Nanobody substitutions against a Dyadobacter lipase

Target, a lipase from Dyadobacter (possibly one domain of it): MSNTLILVHGFMDTGRRMTWMSKQLRTLGWKVLTPSLLPSNGTQTIEKLAERLSQFIQENTLESDRIDLIAFNMGGLISRYYLQRLGGLAKTDRFITIATPHNGTLAAYFLPFPGIKQMRPNSRFLIDLNGNLEQMQELVFVSYYSPYDLIIIPAKSSVLPTVIASKVFALIHPWMIFDKKLLKRIVYVLES

Starting binder, a 118-residue nanobody: QVQLVETGGGLVQPGGSLKLSCAASGSVGSIIMAGWYRQAPGKQRELVATMIGDIPIISEDSVKGRFTISRDNAKNTVYLQMNSLKPEDTAVYYCNALIAENLITLYWGQGTQVTVSS

The predicted pose of the binder on its target:
């Protein structure tokens, strides 16, 4: 049986943001879960939201279940904390991020919320998280980004050492998760 | 070279008003986001107000209802109107902006002192 897919939404979103992708993947035969990690407005730290993700996975999967994570935007950093600090690596085979500011975003200087400050370039949170990438080496980890992203600034902030980075030519950041070509690439990774 | 220049700071009595200006000079790239930060002595720099496109956001609860952010696109300038000033508003005020030219770049101004004292 294939892994359970967990689709993790981003900033100012809920699980409903992932509905289109979830429906496509369910049609292809996957079991898909789309948690809502609230509040998603940046007022909670990324660590707190990752604790909520961990609790959701614990409550909605068996201990023996294998999962794959597909995460959008801030949801990718929430998922990284889950994987790197909350024991998620033991349960996860594949990790796919879409437009995730792995190295931060300059846009994060324009909102005061704790979770947004954590996404500023060279924040203490990102320095700590990026200093521990070796444990991620056995994970199938792919980062998708658009070079034209106006929310992840610069767009190359989605690139990490030792992680497969793949460009997607979707012109508008919120629309990346509705891109059929991106979905096909994700399915390829999920089946490999 | 783009430079952000703050003006309008100074000494003002409690209850007074000041209007800060932040002019982007040196290039006519589009401001996509702009903000006002302040740093009081011994404190961390904090975000006070933001303009995302044309949408104003007051980020600090203590200044809601007293401070207003606005922009003038023809002058490539962002403003912070500060009313009902209190001694607690005493700080160096900095503007910042993301400006789109060939690349989107973050700029910071050098700051302007606001002192609220009798």
């Amino acid at each position: 049986m294939s892994n359970t897919l967990i689709l993790v939404h981003g900033f100012m979103d809920t699980g409903r943001r992932m509905t289109w992708m979830s429906k496509q993947l369910r049609t292809l035969g996957w079991k898909v879960l789309t948690p809502s990690l609230l509040p998603s407005n940046g007022t909670q730290t990324i660590e707190k939201l990752a604790e909520r993700l961990s609790q959701f996975i614990q409550e909605n999967t068996l201990e023996s279940d294998r999962i794959d994570l597909i995460a959008f935007n801030m949801g990718g950093l929430i998922s990284r904390y889950y994987l790197q600090r909350l024991g998620g690596l033991a349960k996860t085979d594949r990790f796919i991020t879409i437009a995730t500011p792995h190295n931060g975003t300059l846009a994060a200087y324009f909102l005061p919320f704790p979770g947004i400050k954590q996404m500023r370039p060279n924040s203490r949170f990102l320095i700590d998280l990026n200093g521990n990438l070796e444990q991620m080496q056995e994970l199938v980890f792919v980062s998708y980004y658009s070079p034209y992203d106006l929310i992840i600034i610069p767009a190359k902030s989605s690139v990490l050492p030792t992680v497969i980075a793949s460009k997607v030519f979707a012109l508008i950041h919120p629309w990346m998760i509705f891109d059929k070509k991106l979905l096909k690439r994700i399915v390829y990774v999920l089946e490999s | 070279q783009v430079q952000l220049v703050e003006t309008g700071g100074g000494l003002v009595q409690p209850g007074g008003s000041l209007k800060l200006s932040c002019a982007a000079s040196g290039s006519v790239g589009s401001i996509i986001m702009a903000g006002w930060y302040r740093q009081a002595p011994g404190k961390q720099r904090e975000l006070v107000a933001t303009m995302i496109g044309d949408i104003p956001i007051i980020s600090e609860d203590s200044v809601k209802g007293r401070f207003t952010i606005s922009r003038d696109n023809a002058k490539n300038t962002v403003y912070l109107q500060m009313n009902s000033l209190k001694p607690e508003d005493t700080a160096v005020y900095y503007c910042n902006a993301l400006i789109a030219e060939n690349l989107i770049t973050l700029y910071w101004g050098q700051g302007t002192q606001v002192t609220v004292s009798s």

The site is largely hydrophobic, comprising the target's helical L106, A107, Y109 and F110 and its loop residues L111, P112, F113, R120, L150, I153 and P154. The starting binder surrounds target F110 with M33, L47, T50, N96, L98 and L106. Numbering is sequential along each chain, and both chains have an L106.

All structures and binding outcomes here are computed, not measured. Each step makes substitutions in the binder and is compared with the working design, the best so far.

1. Can you tell me if M33I compromises binding? Prediction: Yes, binding weakens. In CDR1, M33 reaches target A107 and F110, whereas the shorter, branched isoleucine reaches only F110, so length probably matters. Binder Y37 also loses its hydrogen bond to target R120, and binder W108 leaves target Y109.

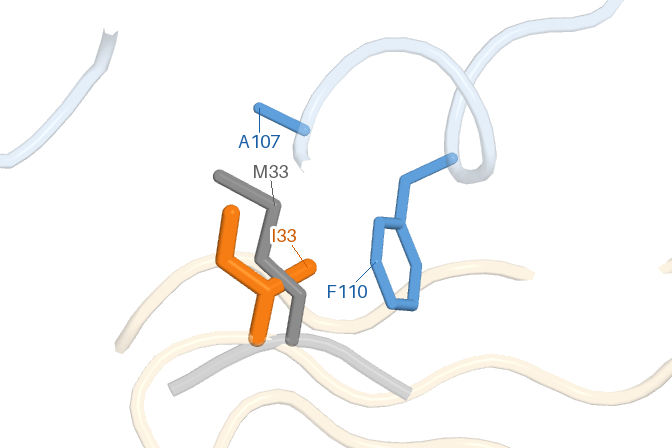
M33I beside target A107 and F110, with the old side chain gray, the new one orange and target residues blue. These views use one predicted model apiece and draw its polar contacts as dashes; the text goes by what most predictions agree on, which may be fewer bonds.

2. Do I32F, N96H and A97F compromise binding relative to the working design? Prediction: Yes, they do. Beforehand, I32 in CDR1 has no stable contact, while in CDR3 N96 lies against target F110 and A97 grazes it. The variant cannot be placed reliably. Crowding near F110 is plausible, but no single substitution can be blamed.

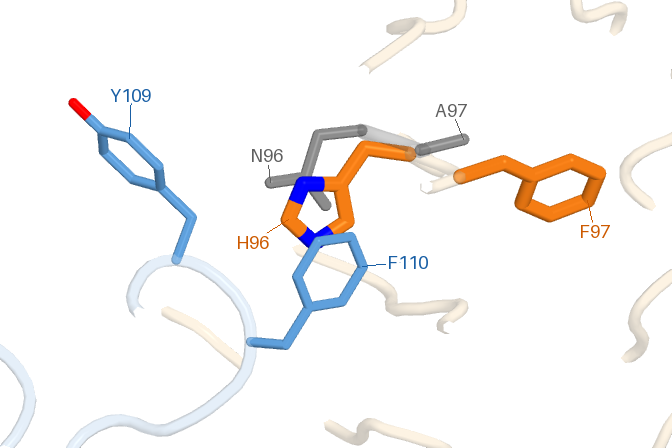
N96H and A97F with target Y109 and F110.

3. Does A34S improve binding to the target? Prediction: No, it's roughly neutral. Either small side chain at this CDR1 position only brushes target F110, which may explain the tolerance. Binder W108 loses contact with target Y109 at no evident cost.

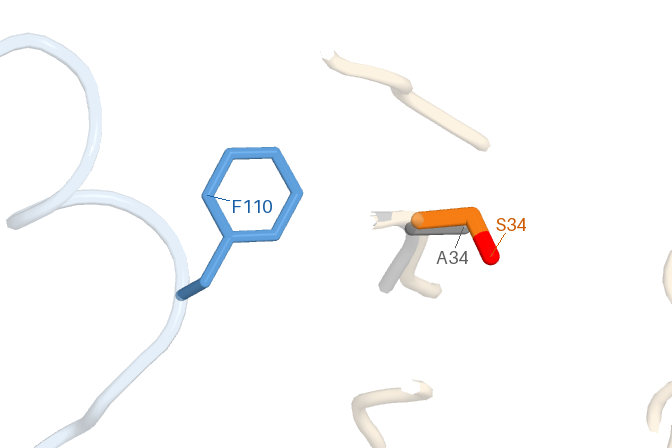
A34S with target F110.

4. Does L106Y help or hurt? Prediction: Neither. Tyrosine in CDR3 covers target L106, Y109 and F110, as leucine does. Binder L98 gains target A107 and binder I104 gains target L150, while the Y37 bond to target R120 and the W108 contact with target Y109 disappear. The starting binder remains the working design.

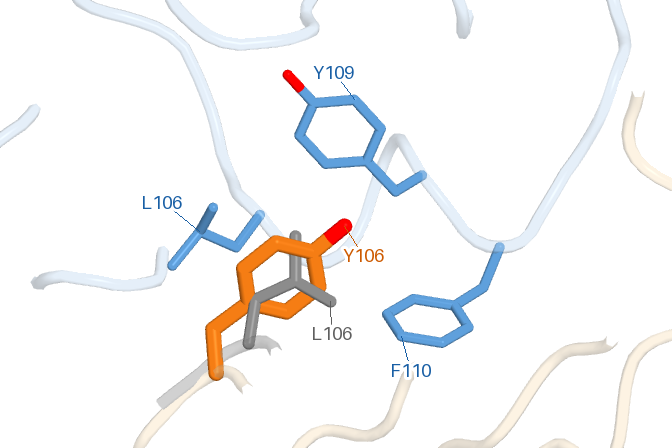
Binder L106Y with target L106, Y109 and F110.

5. Can you tell me if A97N compromises binding? Prediction: Yes, it does. Both residues only skim target F110, so contacts don't explain the decline. A larger, polar side chain may fit poorly at the base of CDR3.

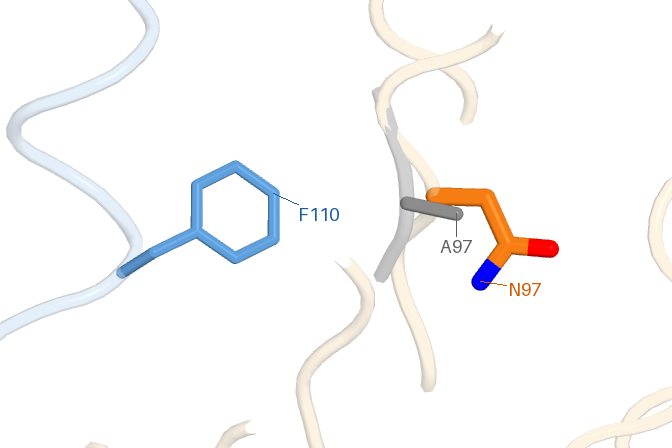
A97N with target F110.

6. Does L106E compromise binding relative to the working design? Prediction: Yes, severely. The binder's leucine nestles against target L106, Y109 and F110, but with glutamate no dependable binding arrangement emerges. Since tyrosine is tolerated, the likely problem is burying a charge in this hydrophobic patch.

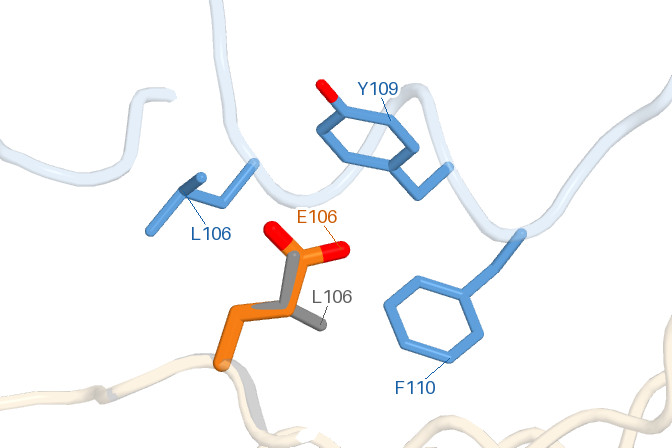
Binder L106E laid onto the earlier design's pose, with target L106, Y109 and F110.

7. Do I32L, A34S and I58F improve binding to the target? Prediction: Yes, and this becomes the working design. Position 32 still lacks a stable contact, and 34 still grazes target F110. In CDR2, F58 lies against target L111, P112 and F113, where isoleucine has no lasting contact. Binder I57 gains target L111, while binder S59 and W108 lose their contacts. An aromatic ring covering this nonpolar loop is the likeliest explanation, though I58F is not tested alone.

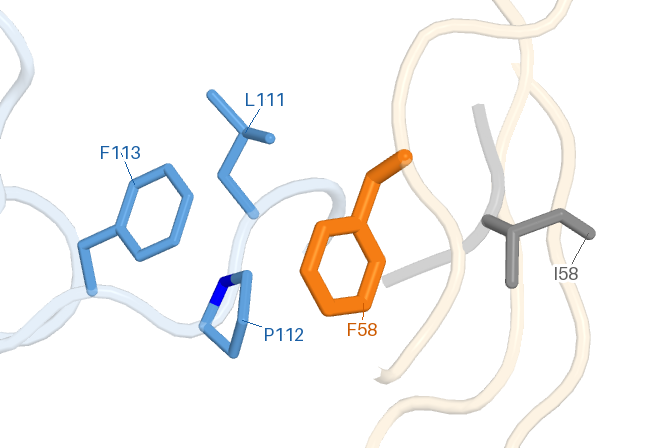
I58F with target L111, P112 and F113, the old binder laid onto the new pose.

8. Does L32V help or hurt? Prediction: Neither. Leucine and valine both lack a persistent target contact at this CDR1 position, so shortening the side chain apparently costs little. L32 stays.

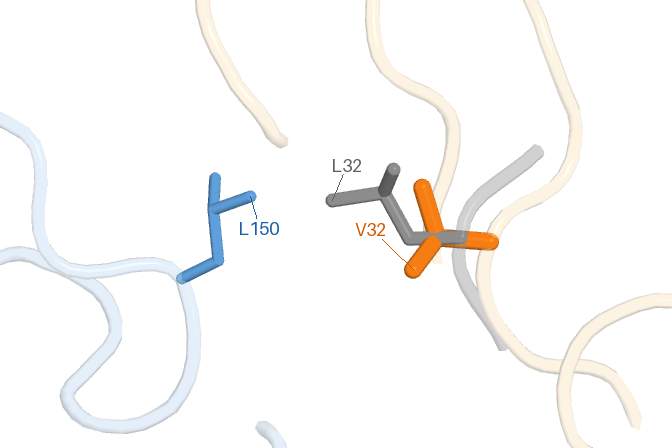
L32V with target L150.

9. Can you tell me if N96V compromises binding? Prediction: It doesn't; it strengthens it, and V96 joins the working design. Both residues touch target F110, but valine offers the ring a nonpolar surface and probably avoids the cost of burying an amide. The gain comes even though binder I104 loses contact with target I153.

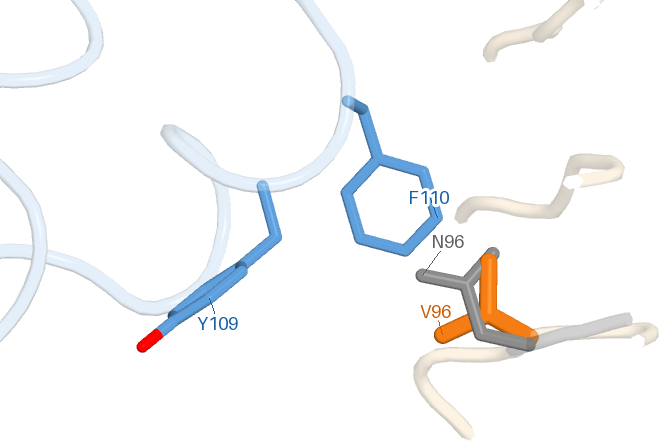
N96V with target Y109 and F110.

10. Do L98Y, L103F and L106F compromise binding relative to the working design? Prediction: Yes, greatly. All lie in CDR3. Y98 keeps target F110 and I153, trades target L106 for A107, and hydrogen-bonds to the backbone of target L150. F103 loses target I153, while F106 retains leucine's contacts. Binder L47 also comes away from target F110. The added rings may together be too bulky, and the new hydrogen bond does not compensate.

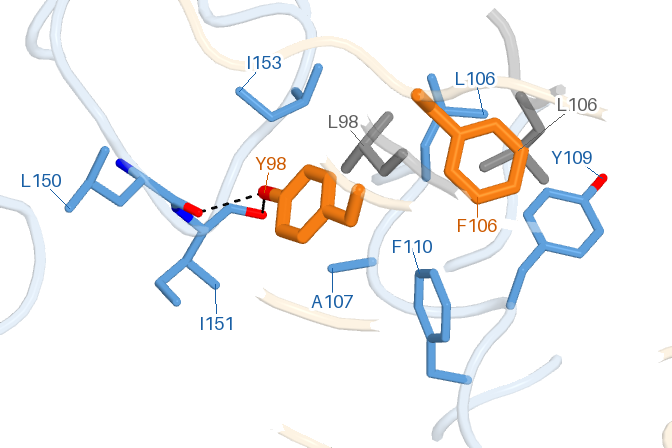
Binder L98Y and L106F with target L106, A107, Y109, F110, L150, I151 and I153.

11. Do L98K, I104L and L106I improve binding to the target? Prediction: No, they make it worse. K98 keeps target F110 and I153 but loses target L106. Position 104 stays peripheral, I106 preserves leucine's contacts, and binder L103 gains target L150. Lysine's charge in nonpolar surroundings is a plausible cause, but its effect is not isolated.

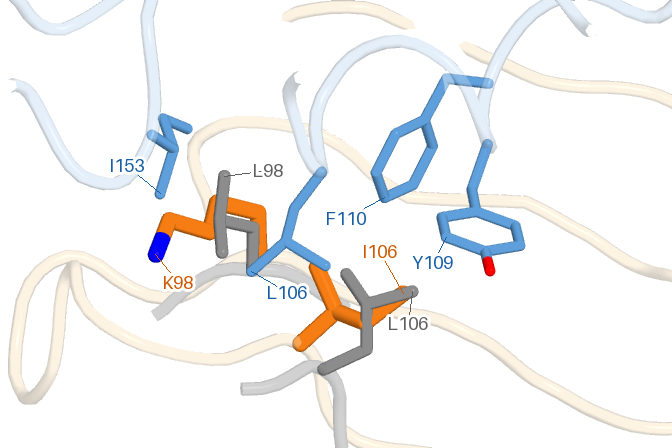
Binder L106I and L98K with target L106, Y109, F110 and I153.

12. Does L103Y help or hurt? Prediction: Neither. L103 touches target I153, whereas tyrosine finds no stable partner. Neighboring binder I104 takes up the I153 contact, perhaps offsetting the loss. L103 stays.

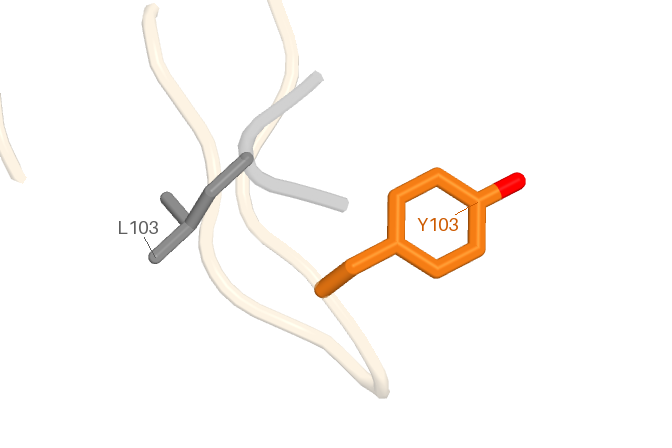
L103Y, the old binder laid onto the new pose, with no target residue close enough to be drawn.

13. Can you tell me if M33A, S34V and F58I compromise binding? Prediction: Yes, by a wide margin. A33 keeps target F110 but loses A107, V34 still only brushes F110, and I58 gives up target L111, P112 and F113. Binder I57 loses target L111, and binder L98 loses target L106 and I153. New contacts from binder Y37, I52 and S59 do not compensate. Shrinking both 33 and 58 probably strips away useful packing, though their shares are unknown.

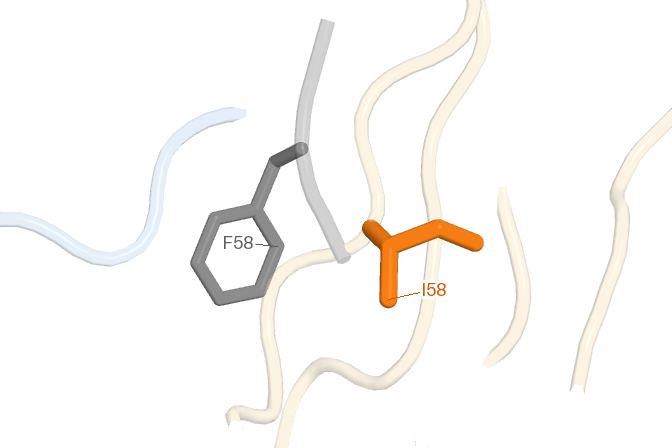
F58I, the old binder laid onto the new pose, with no target residue near enough to show.

14. Does G35P compromise binding relative to the working design? Prediction: Yes, drastically. G35 in CDR1 only grazes target F110, yet the proline variant has no reliable placement. Proline restricts the backbone and removes its amide hydrogen, so it may distort the strand or crowd F110.

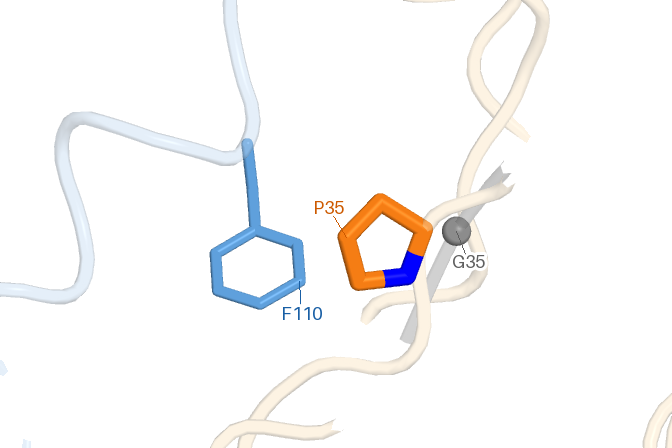
G35P laid onto the earlier design's pose, with target F110.

15. Do F58I, V96N and E101S improve binding to the target? Prediction: No, they make it far worse. I58 loses target L111, P112 and F113, and binder I57 loses L111, although binder S59 regains P112 and binder I104 regains I153. N96 puts an amide back against target F110, while CDR3 position 101 has no stable contact either way. The result fits steps 7 and 9 without separating the reversals.

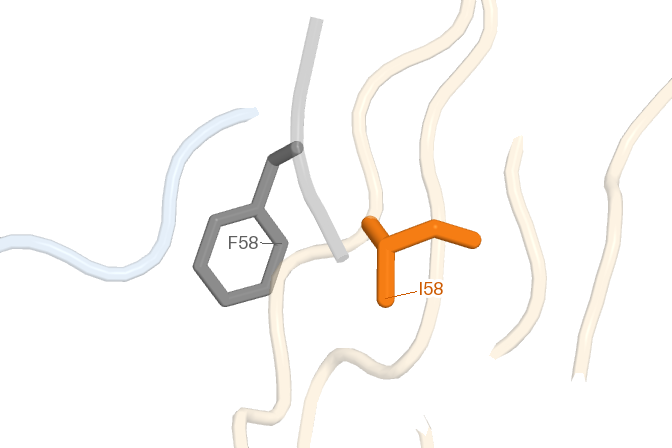
F58I with the old binder laid onto the new pose, no target residue lying close enough to appear.

16. Does L98I help or hurt? Prediction: Neither. Isoleucine meets target L106, F110 and I153 just as leucine does, suggesting that similar size and hydrophobicity suffice here. L98 stays.

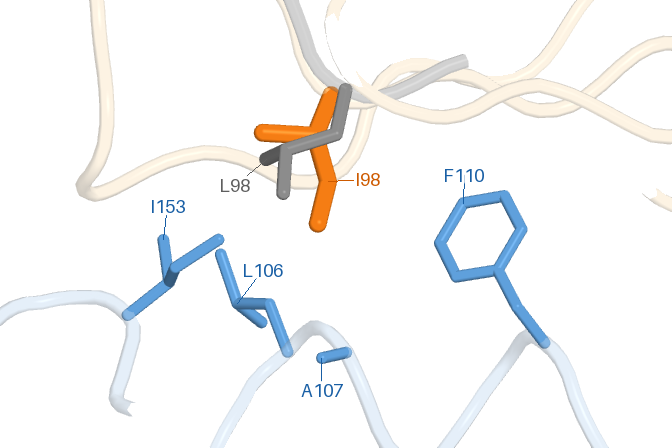
L98I with target L106, A107, F110 and I153.

17. Can you tell me if T50I, L103N and L106Y compromise binding? Prediction: Yes, severely. Beforehand, T50 in CDR2 touches target F110 and hydrogen-bonds to its backbone, L103 touches target I153, and binder L106 covers target L106, Y109 and F110. The variant yields no trustworthy complex. L106Y alone is neutral in an earlier design, so suspicion falls on losing threonine's hydroxyl or making 103 polar.

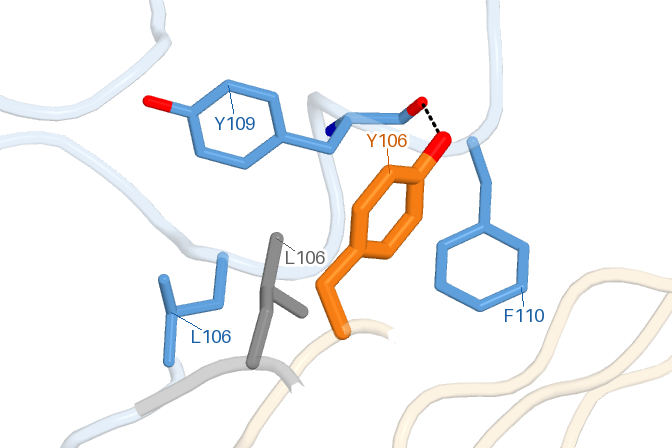
Binder L106Y with target L106, Y109 and F110.

18. Does L32F compromise binding relative to the working design? Prediction: No, it roughly matches it. Either side chain only skims target L150, so the ring apparently adds little. Contact with target I153 passes from binder L98 to I104. L32 stays.

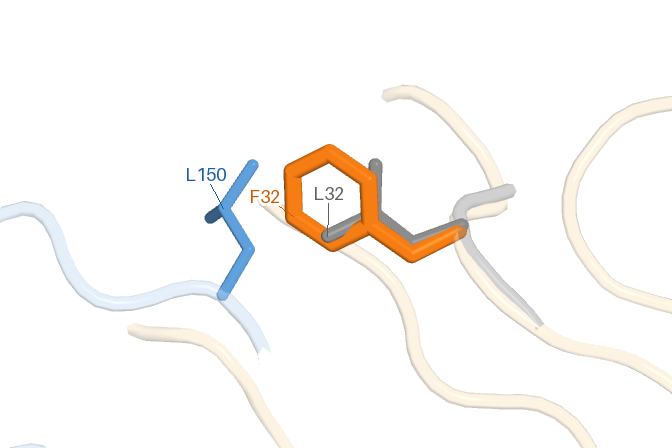
L32F with target L150.

The best design overall comes from step 9 and carries I32L, A34S, I58F and N96V. It is predicted to bind far better than the start, with moderate confidence in the modelled interface.

Final binder: QVQLVETGGGLVQPGGSLKLSCAASGSVGSILMSGWYRQAPGKQRELVATMIGDIPIFSEDSVKGRFTISRDNAKNTVYLQMNSLKPEDTAVYYCVALIAENLITLYWGQGTQVTVSS

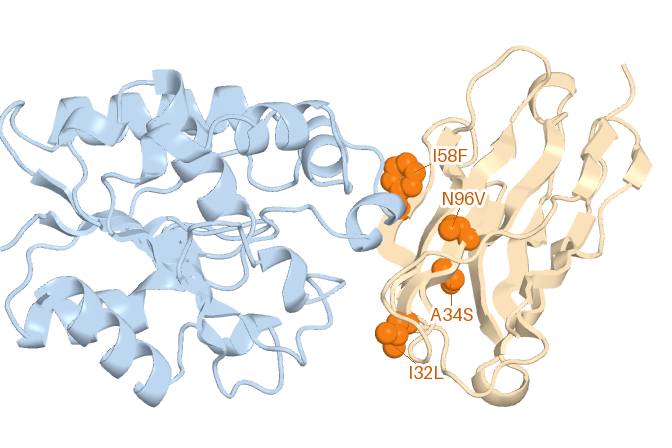
The whole final complex, target pale blue and binder pale orange, with side chains that differ from the start as orange spheres.

What does this target want from a binder? The predictions favor a nonpolar enclosure for target F110: long methionine at binder position 33, valine at 96, leucine or isoleucine at 98, and leucine or tyrosine at 106, supported by framework L47. They favor phenylalanine at 58, beside I57, to cover the target's L111 to F113 loop, though that evidence comes from combined substitutions. Binder Y37 and T50 supply modelled hydrogen bonds to the backbones of target Y109 and F110, respectively, and look worth keeping.

Binder position 32 accepts varied hydrophobic residues, 34 accepts alanine or serine, and 103, beside target I153, tolerates tyrosine. The predictions argue against glutamate at binder 106, proline at 35, asparagine at 96 or 97 and isoleucine at 33, and, less certainly, against lysine at 98 or several new aromatic rings in CDR3 at once.